# Substitutions in a minibinder against a DUF5655 domain-containing protein

The target is a DUF5655 domain-containing protein from Streptomycetaceae.

Target sequence: MLTRNPAAEQFVAFLEETTSWPNAALHGVKRKTHQEGEPLDYSDYLRLRRQGSQLGGFAYVYADTGVVNLRLNYDSDAATLHGIAPDAYLVPKGHRAYRVSVQITDEDTLRQALELAEMAYKLT

Starting binder sequence: SIREEVSKLIRESLKKAKTLRDAWIRAAAYLMYGADRKLTIEVLKNILKKDPNFSDVREAYDALTN

The two are predicted to dock like this:
């Protein structure tokens, strides 16, 4: 049994919906220690990309916790974010563009994550 | 073991997949849980047999087998 992710099927549903968007793709990542020429890492977290877009990526996804980190402007008012997605929160500084986090734990947080992900996708 | 439990969940989840893309997404999600890498590689290989031009799967397959 997966002890850390309370909603694996909802997390899968999130990926199914977001990867269905035009030019969207789920892709491996470069770790901090990544050396040139090494293959991408698919073991810990993955990146949602919009192929052909200026920014490329719009989310990082962590299956083991159900967390989604979204590429949204962190200058956004927390009250505005909570009006759209009451369980979303701003991640601490040090995370460049992926400042908004939602943990998918049920159908309601799945809906919140999808709304914010669509915003990030459109801004990519 | 945890890996055996995750492998069982992947097999059950893959039964729900209706398309090759559904199968890819489910395999990718459960790979992040430390699922059996060998099982995942076989799933990706089978997807590529049915759709050789599925670039997302090819990239993942190449990364996992190299």
């Amino acid at each position: 049994m997966l002890t850390r992710n309370p909603a694996a099927e909802q997390f899968v549903a999130f990926l199914e919906e977001t990867t269905s968007w035009p030019n969207a793709a789920l892709h491996g990542v470069k770790r901090k220690t990544h050396q040139e020429g090494e293959p991408l890492d698919y073991s810990d977290y993955l990146r949602l990309r919009r192929q052909g877009s200026q920014l490329g990526g719009f989310a990082y996804v962590y299956a083991d916790t159900g967390v989604v980190n979204l590429r949204l402007n962190y200058d956004s008012d927390a009250a505005t974010l909570h009006g759209i997605a009451p369980d979303a929160y701003l991640v601490p500084k040090g995370h460049r563009a992926y400042r908004v986090s939602v943990q998918i734990t049920d159908e309601d947080t799945l809906r919140q994550a999808l709304e914010l992900a669509e915003m990030a996708y459109k801004l990519t | 073991s945890i890996r055996e439990e995750v492998s069982k969940l992947i097999r059950e989840s893959l039964k729900k997949a209706k398309t090759l893309r559904d199968a890819w997404i489910r395999a990718a999600a459960y790979l992040m849980y430390g699922a059996d890498r060998k099982l995942t590689i076989e799933v990706l290989k089978n997807i590529l047999k049915k759709d050789p031009n599925f670039s997302d799967v090819r990239e993942a397959y190449d990364a996992l087998t190299n």

All structures and outcomes here come from computational predictions assessed at the interface, not from measurements.

## Trial 1: Glu59→Gly

Problem: The starting binder is the first parent sequence. Its Glu59, in helix 4, hydrogen-bonds to target His27. Is predicted binding stronger or weaker with Glu59→Gly?

Solution: Weaker, so the parent sequence stays. The variant cannot be placed reliably on the target. Glycine has no side chain to reach His27, and its flexibility may also loosen the helix.

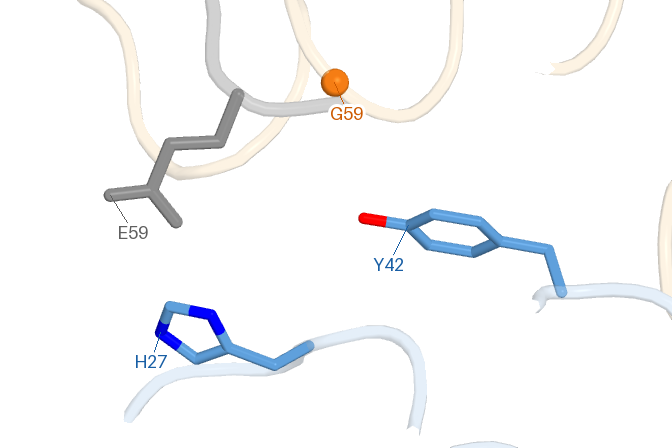
Glu59→Gly, with the old side chain in gray, the new residue in orange, and target His27 and Tyr42 in blue. Throughout, dashed lines are the polar contacts of just the one model drawn; the description keeps to bonds found in a majority of the models.

## Trial 2: Trp24→Phe

Problem: Trp24, in binder helix 2, rests against target Tyr42. Does Trp24→Phe strengthen the binder's modelled hold?

Solution: No, predicted binding gets weaker, and no dependable binding arrangement emerges. Phenylalanine is still aromatic, so the site may need the broader surface of tryptophan's double ring.

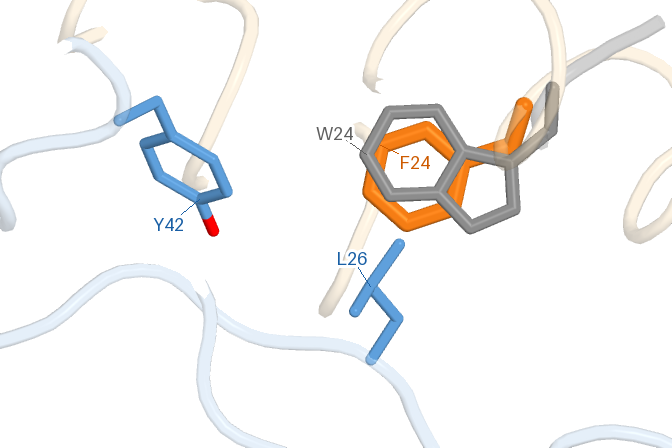
Trp24→Phe beside target Leu26 and Tyr42.

## Trial 3: Tyr33→Phe

Problem: Tyr33, in binder helix 2, touches target Leu2, Ala8 and Ala63. Would you expect Tyr33→Phe to improve or spoil binding?

Solution: It tends to spoil predicted binding. Phenylalanine keeps those partners and adds target Asp64, while binder Ile25 loses target Leu26. Since the ring's contacts survive, the missing hydroxyl may be what matters.

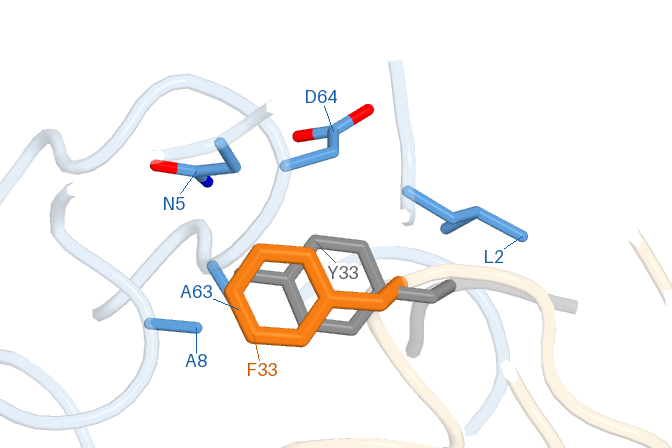
Tyr33→Phe among target Leu2, Ala8, Ala63 and Asp64.

## Trial 4: Ala29→Val

Problem: Ala29, in binder helix 2, lies against target Phe11 and Val12. Explain briefly how Ala29→Val changes predicted binding.

Solution: It boosts it greatly, and this variant becomes the parent sequence. Valine meets the same residues, and binder Ile25 now also reaches target Val12. The extra methyl groups probably fill space that alanine leaves empty over this hydrophobic patch, burying more nonpolar surface.

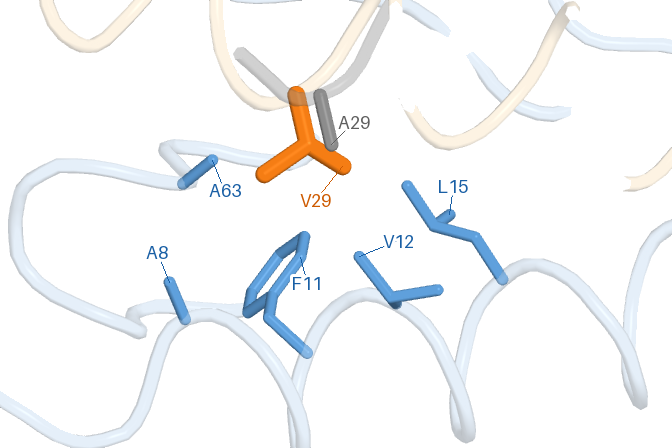
Ala29→Val with target Ala8, Phe11, Val12 and Leu15.

## Trial 5: Arg21→Trp

Problem: Arg21, in binder helix 2, hydrogen-bonds to the target's Thr19 and Glu16 backbone and touches its Ser20. Summarise the consequence of Arg21→Trp.

Solution: Sharply reduced predicted binding. Tryptophan bonds to and leans on Thr19 alone. Binder Ile2 gains target Leu2, but binder Trp24 and Ile25 lose target Tyr42 and Val12, respectively. A rigid ring probably cannot reproduce arginine's flexible, polar reach.

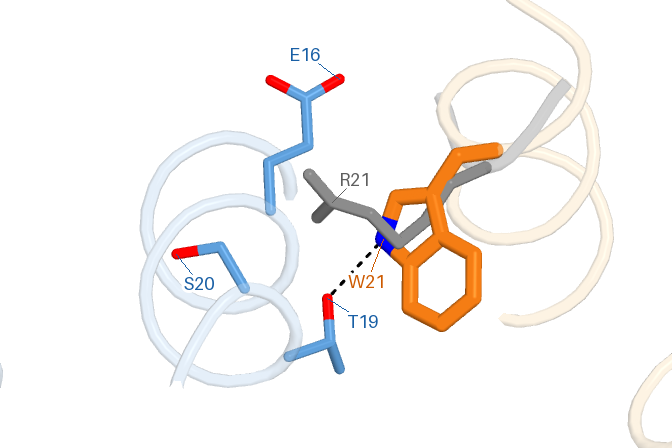
Arg21→Trp near target Glu16, Thr19 and Ser20.

## Trial 6: Lys16→Asn

Problem: Lys16, in binder helix 1, forms a salt bridge with target Glu9 in the starting design but only grazes it in the parent sequence. Pick the word for binding after Lys16→Asn: stronger or weaker?

Solution: Much weaker, in the prediction. Asparagine makes no lasting target contact, and binder Tyr33 loses target Asp64 and a hydrogen bond to the target's Ala63 backbone. Lysine's positive charge may attract Glu9 even without close contact.

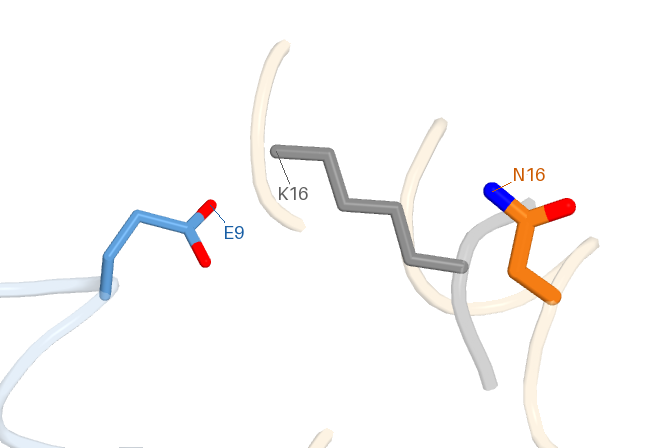
Lys16→Asn with target Glu9.

## Trial 7: Met32→Val

Problem: Met32, in binder helix 2, nestles against target Asp44, Tyr45, Leu46 and Ala63. Does Met32→Val tighten the predicted grip?

Solution: No, predicted binding weakens. Valine touches only target Phe11 and Leu46. Binder helix 4 gains contacts, but binder Tyr30 loses target Ala8 and Glu9. A short, branched side chain seems unable to follow this pocket as methionine does.

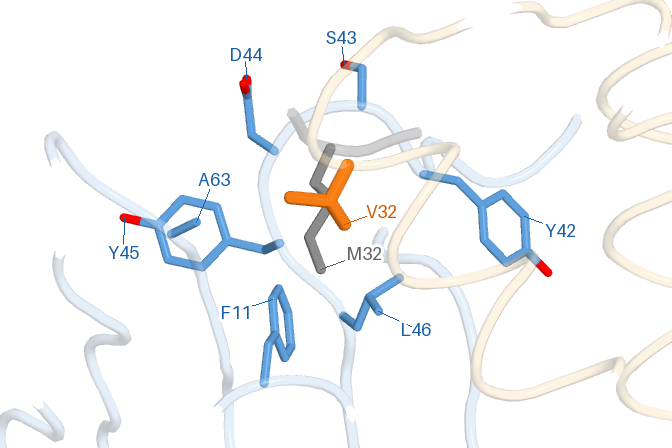
Met32→Val among target Phe11, Asp44, Tyr45, Leu46 and Ala63.

## Trial 8: Arg26→Asn

Problem: Arg26, in binder helix 2, forms salt bridges with target Glu9 and Glu16 and lies across target Val12. Is Arg26→Asn likely to improve or spoil binding?

Solution: It is predicted to spoil it badly. Asparagine merely brushes Val12 and Glu16, and both salt bridges disappear. Spanning two acidic residues on the target helix probably takes both length and positive charge, and asparagine has neither.

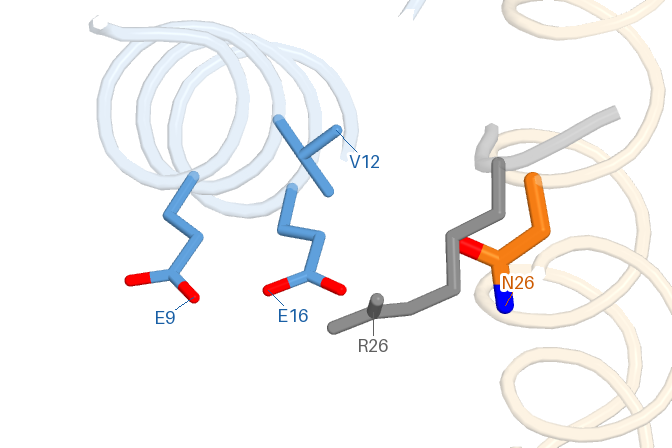
Arg26→Asn opposite target Glu9, Val12 and Glu16.

## Trial 9: Glu5→Asp

Problem: Glu5, in binder helix 1, has no consistent contact with the target. What does Glu5→Asp do to binding?

Solution: It erodes predicted binding. Aspartate finds no stable partner either, so direct contacts do not explain the result. Binder Tyr33 loses the same interactions as in trial 6. Aspartate suits helices less well than glutamate, which could have an indirect effect.

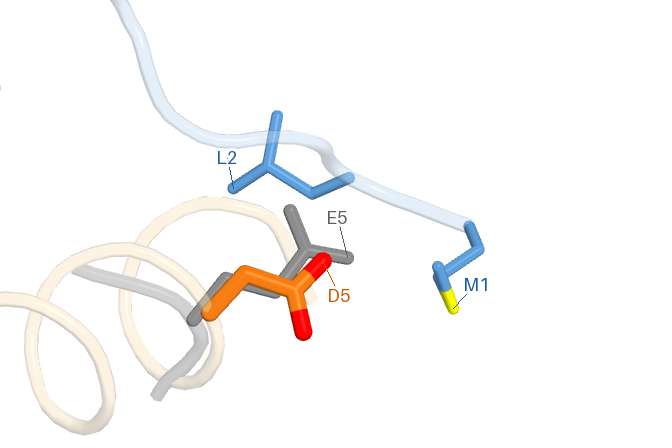
Glu5→Asp with target Met1 and Leu2.

## Trial 10: Val6→Leu

Problem: Val6, in binder helix 1, makes glancing contact with target Leu2. Sum up the effect of Val6→Leu.

Solution: Greatly reduced predicted binding. Leucine holds no regular target contact, binder Met32 shifts from target Ala63 toward Phe11 and Tyr62, and binder Tyr33 again loses its bond to the target backbone. These changes do not clearly explain so large a drop.

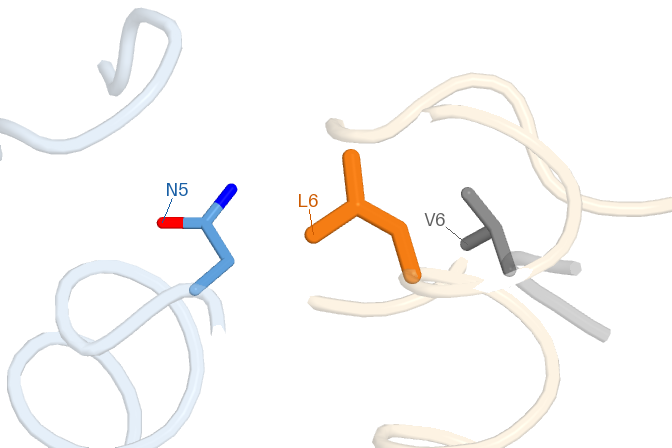
Val6→Leu with target Asn5, the old binder overlaid on the new pose.

## Trial 11: Val6→Ile

Problem: The parent sequence still has Val6, just within reach of target Leu2. Is binding stronger or weaker with Val6→Ile?

Solution: Weaker, as modelled. Isoleucine also lacks a persistent target contact, and binder Arg21 loses target Ser20 and its bond to the target's Glu16 backbone. Both larger replacements fare worse than valine, suggesting that added bulk here disturbs how helix 1 sits.

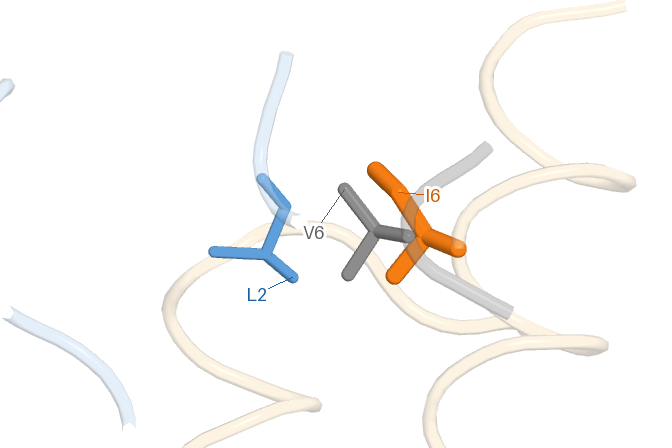
Val6→Ile with target Leu2.

## Trial 12: Asp22→Ser

Problem: Asp22, in binder helix 2, sits close to target Glu16, which is also negatively charged. Does Asp22→Ser strengthen the computed hold?

Solution: Yes, predicted binding strengthens, and Ser22 joins Val29 in the parent sequence. Serine hydrogen-bonds to Glu16. Trading charge repulsion for a neutral hydrogen-bond donor probably explains the gain, even though binder Arg21 loses hydrogen bonds nearby.

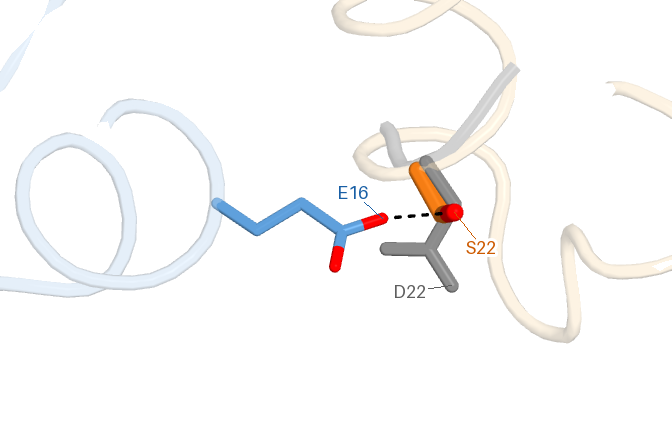
Asp22→Ser beside target Glu16.

## Trial 13: Met32→Ala

Problem: Binder Met32 now contacts target Phe11, Asp44, Tyr45, Leu46 and Tyr62. Please say whether Met32→Ala tends to improve or spoil binding.

Solution: It spoils predicted binding severely. Alanine only skims the pocket, and binder Val29 and Tyr30 both lose target Ala8. As with valine at this position, the side chain is probably too short to fill the space.

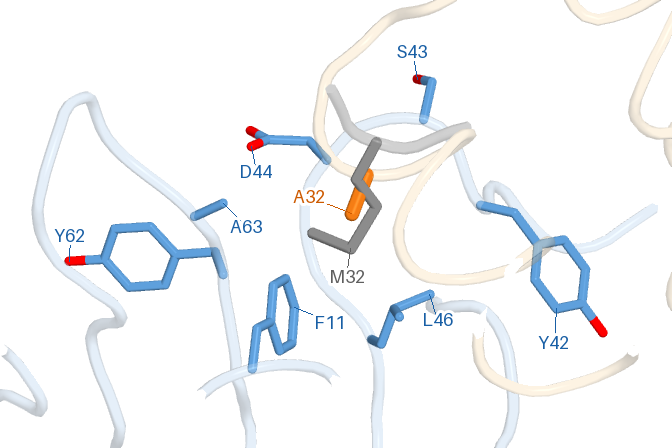
Met32→Ala among target Phe11, Asp44, Leu46 and Tyr62.

## Trial 14: Ala63→Leu

Problem: The binder's own Ala63, in helix 4, sits against target Tyr42. Describe briefly how Ala63→Leu changes binding.

Solution: It erodes modelled binding. Leucine keeps Tyr42 and adds target Leu40 and Asp41, but binder Trp24, Met32 and Asp56 lose target Tyr42, Tyr45 and Ala25, respectively. The larger side chain may gain local contacts at the expense of the wider fit.

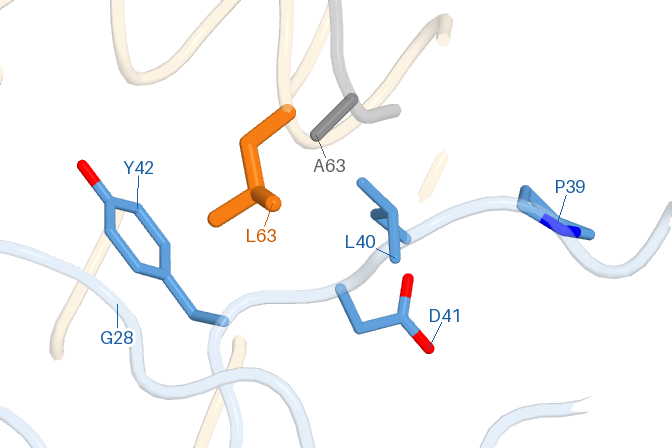
Binder Ala63→Leu near target Leu40, Asp41 and Tyr42.

## Trial 15: Leu9→Phe

Problem: Leu9, in binder helix 1, lightly touches target Leu2. Summarise what Leu9→Phe means for binding.

Solution: Reduced predicted binding. The ring settles against target Leu2 and Thr3, but binder Val29 and Tyr30 lose target Ala8, and binder Ser13 loses its hydrogen bond to target Glu9. Bulk at this edge may nudge central residues out of place.

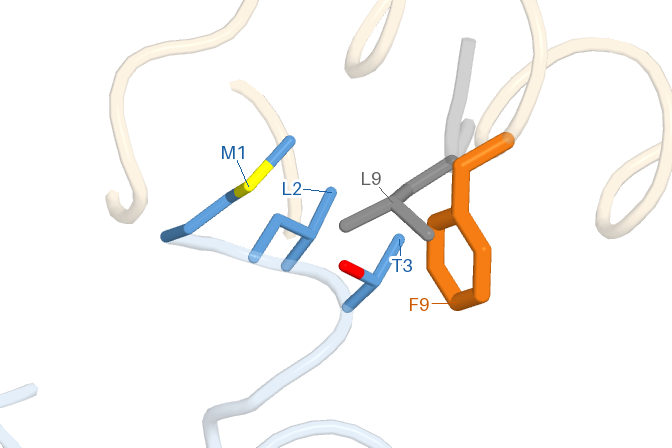
Leu9→Phe beside target Met1, Leu2 and Thr3.

## Trial 16: Trp24→Val

Problem: In the parent sequence, Trp24 lies against target Leu26 and Tyr42. Which word fits binding after Trp24→Val: stronger or weaker?

Solution: Far weaker, by prediction. The modelled complex is too uncertain for its contacts to be read. Together with the phenylalanine trial, this suggests that tryptophan's large ring helps seat the binder in a way smaller hydrophobic groups cannot.

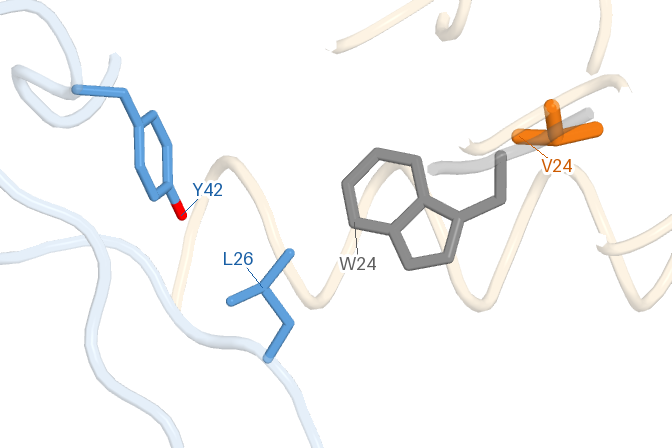
Trp24→Val with target Leu26 and Tyr42.

## Trial 17: Met32→Trp

Problem: Binder Met32 still occupies the pocket formed by target Phe11, Asp44, Tyr45, Leu46 and Tyr62. Does Met32→Trp strengthen the expected hold?

Solution: No, predicted binding gets much weaker. Tryptophan exchanges target Asp44 for target Ala63, while binder Trp24 loses target Tyr42 and binder Val29 loses target Ala8. Smaller and larger replacements all fall short, so the pocket appears to prefer a long, slender, flexible chain.

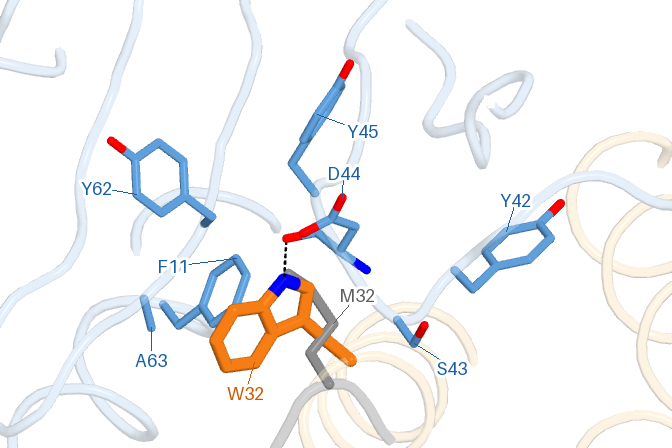
Met32→Trp among target Phe11, Asp44, Tyr45, Tyr62 and Ala63.

## Trial 18: Tyr30→Leu

Problem: Tyr30, in binder helix 2, touches target Ala8 and hydrogen-bonds to target Glu9. Would Tyr30→Leu tend to improve or spoil binding?

Solution: It tends to spoil computed binding. Leucine keeps no firm target contact, and target Glu9 also loses its links to binder Ser13 and Arg26, although binder Arg3 gains a salt bridge with target Asp44. Tyrosine's hydroxyl probably helps organise the polar network around Glu9.

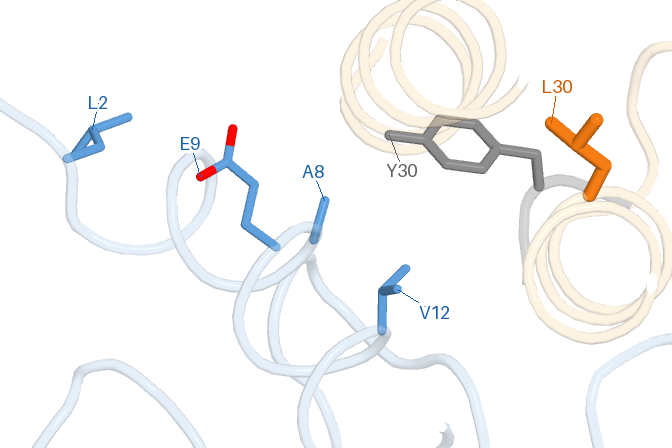
Tyr30→Leu with target Leu2, Ala8, Glu9 and Val12.

## The resulting design

The best design overall carries Ala29→Val + Asp22→Ser. It is predicted to bind far better than the starting binder, and its interface is modelled with confidence.

Final binder sequence: SIREEVSKLIRESLKKAKTLRSAWIRAAVYLMYGADRKLTIEVLKNILKKDPNFSDVREAYDALTN

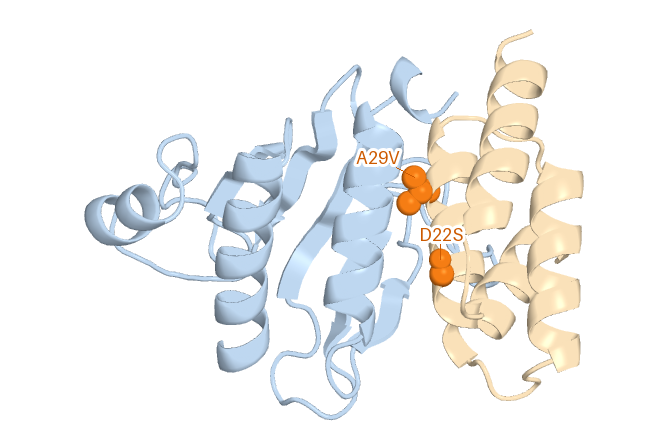
The whole final complex, with the target in pale blue, the binder in pale orange, and the side chains from Ala29→Val + Asp22→Ser as orange spheres.

## What this target wants from a binder

The predictions favor an interface carried by binder helix 2, with closely fitted hydrophobic side chains. Valine at 29 covers target Ala8, Phe11 and Val12, flanked by binder Ile25 and Tyr33, where tyrosine is preferred to phenylalanine. Flexible methionine at 32 reaches the pocket around target Leu46, and broad tryptophan at 24 meets target Leu26 and Tyr42.

For the target's acidic Glu9 and Glu16, the predictions favor positive charge and hydrogen-bond donors on the binder: Arg26 between them, Ser13 and Tyr30 at Glu9, and Ser22 at Glu16, with Lys16 and Arg21 retained nearby. In binder helix 4, they favor glutamate at 59 for target His27 and a small alanine at 63 against target Tyr42.

They argue against negative charge at binder position 22, smaller residues at 24, shorter or bulkier ones at 32, and added bulk at 6, 9, 21 or 63, even where it brings new contacts.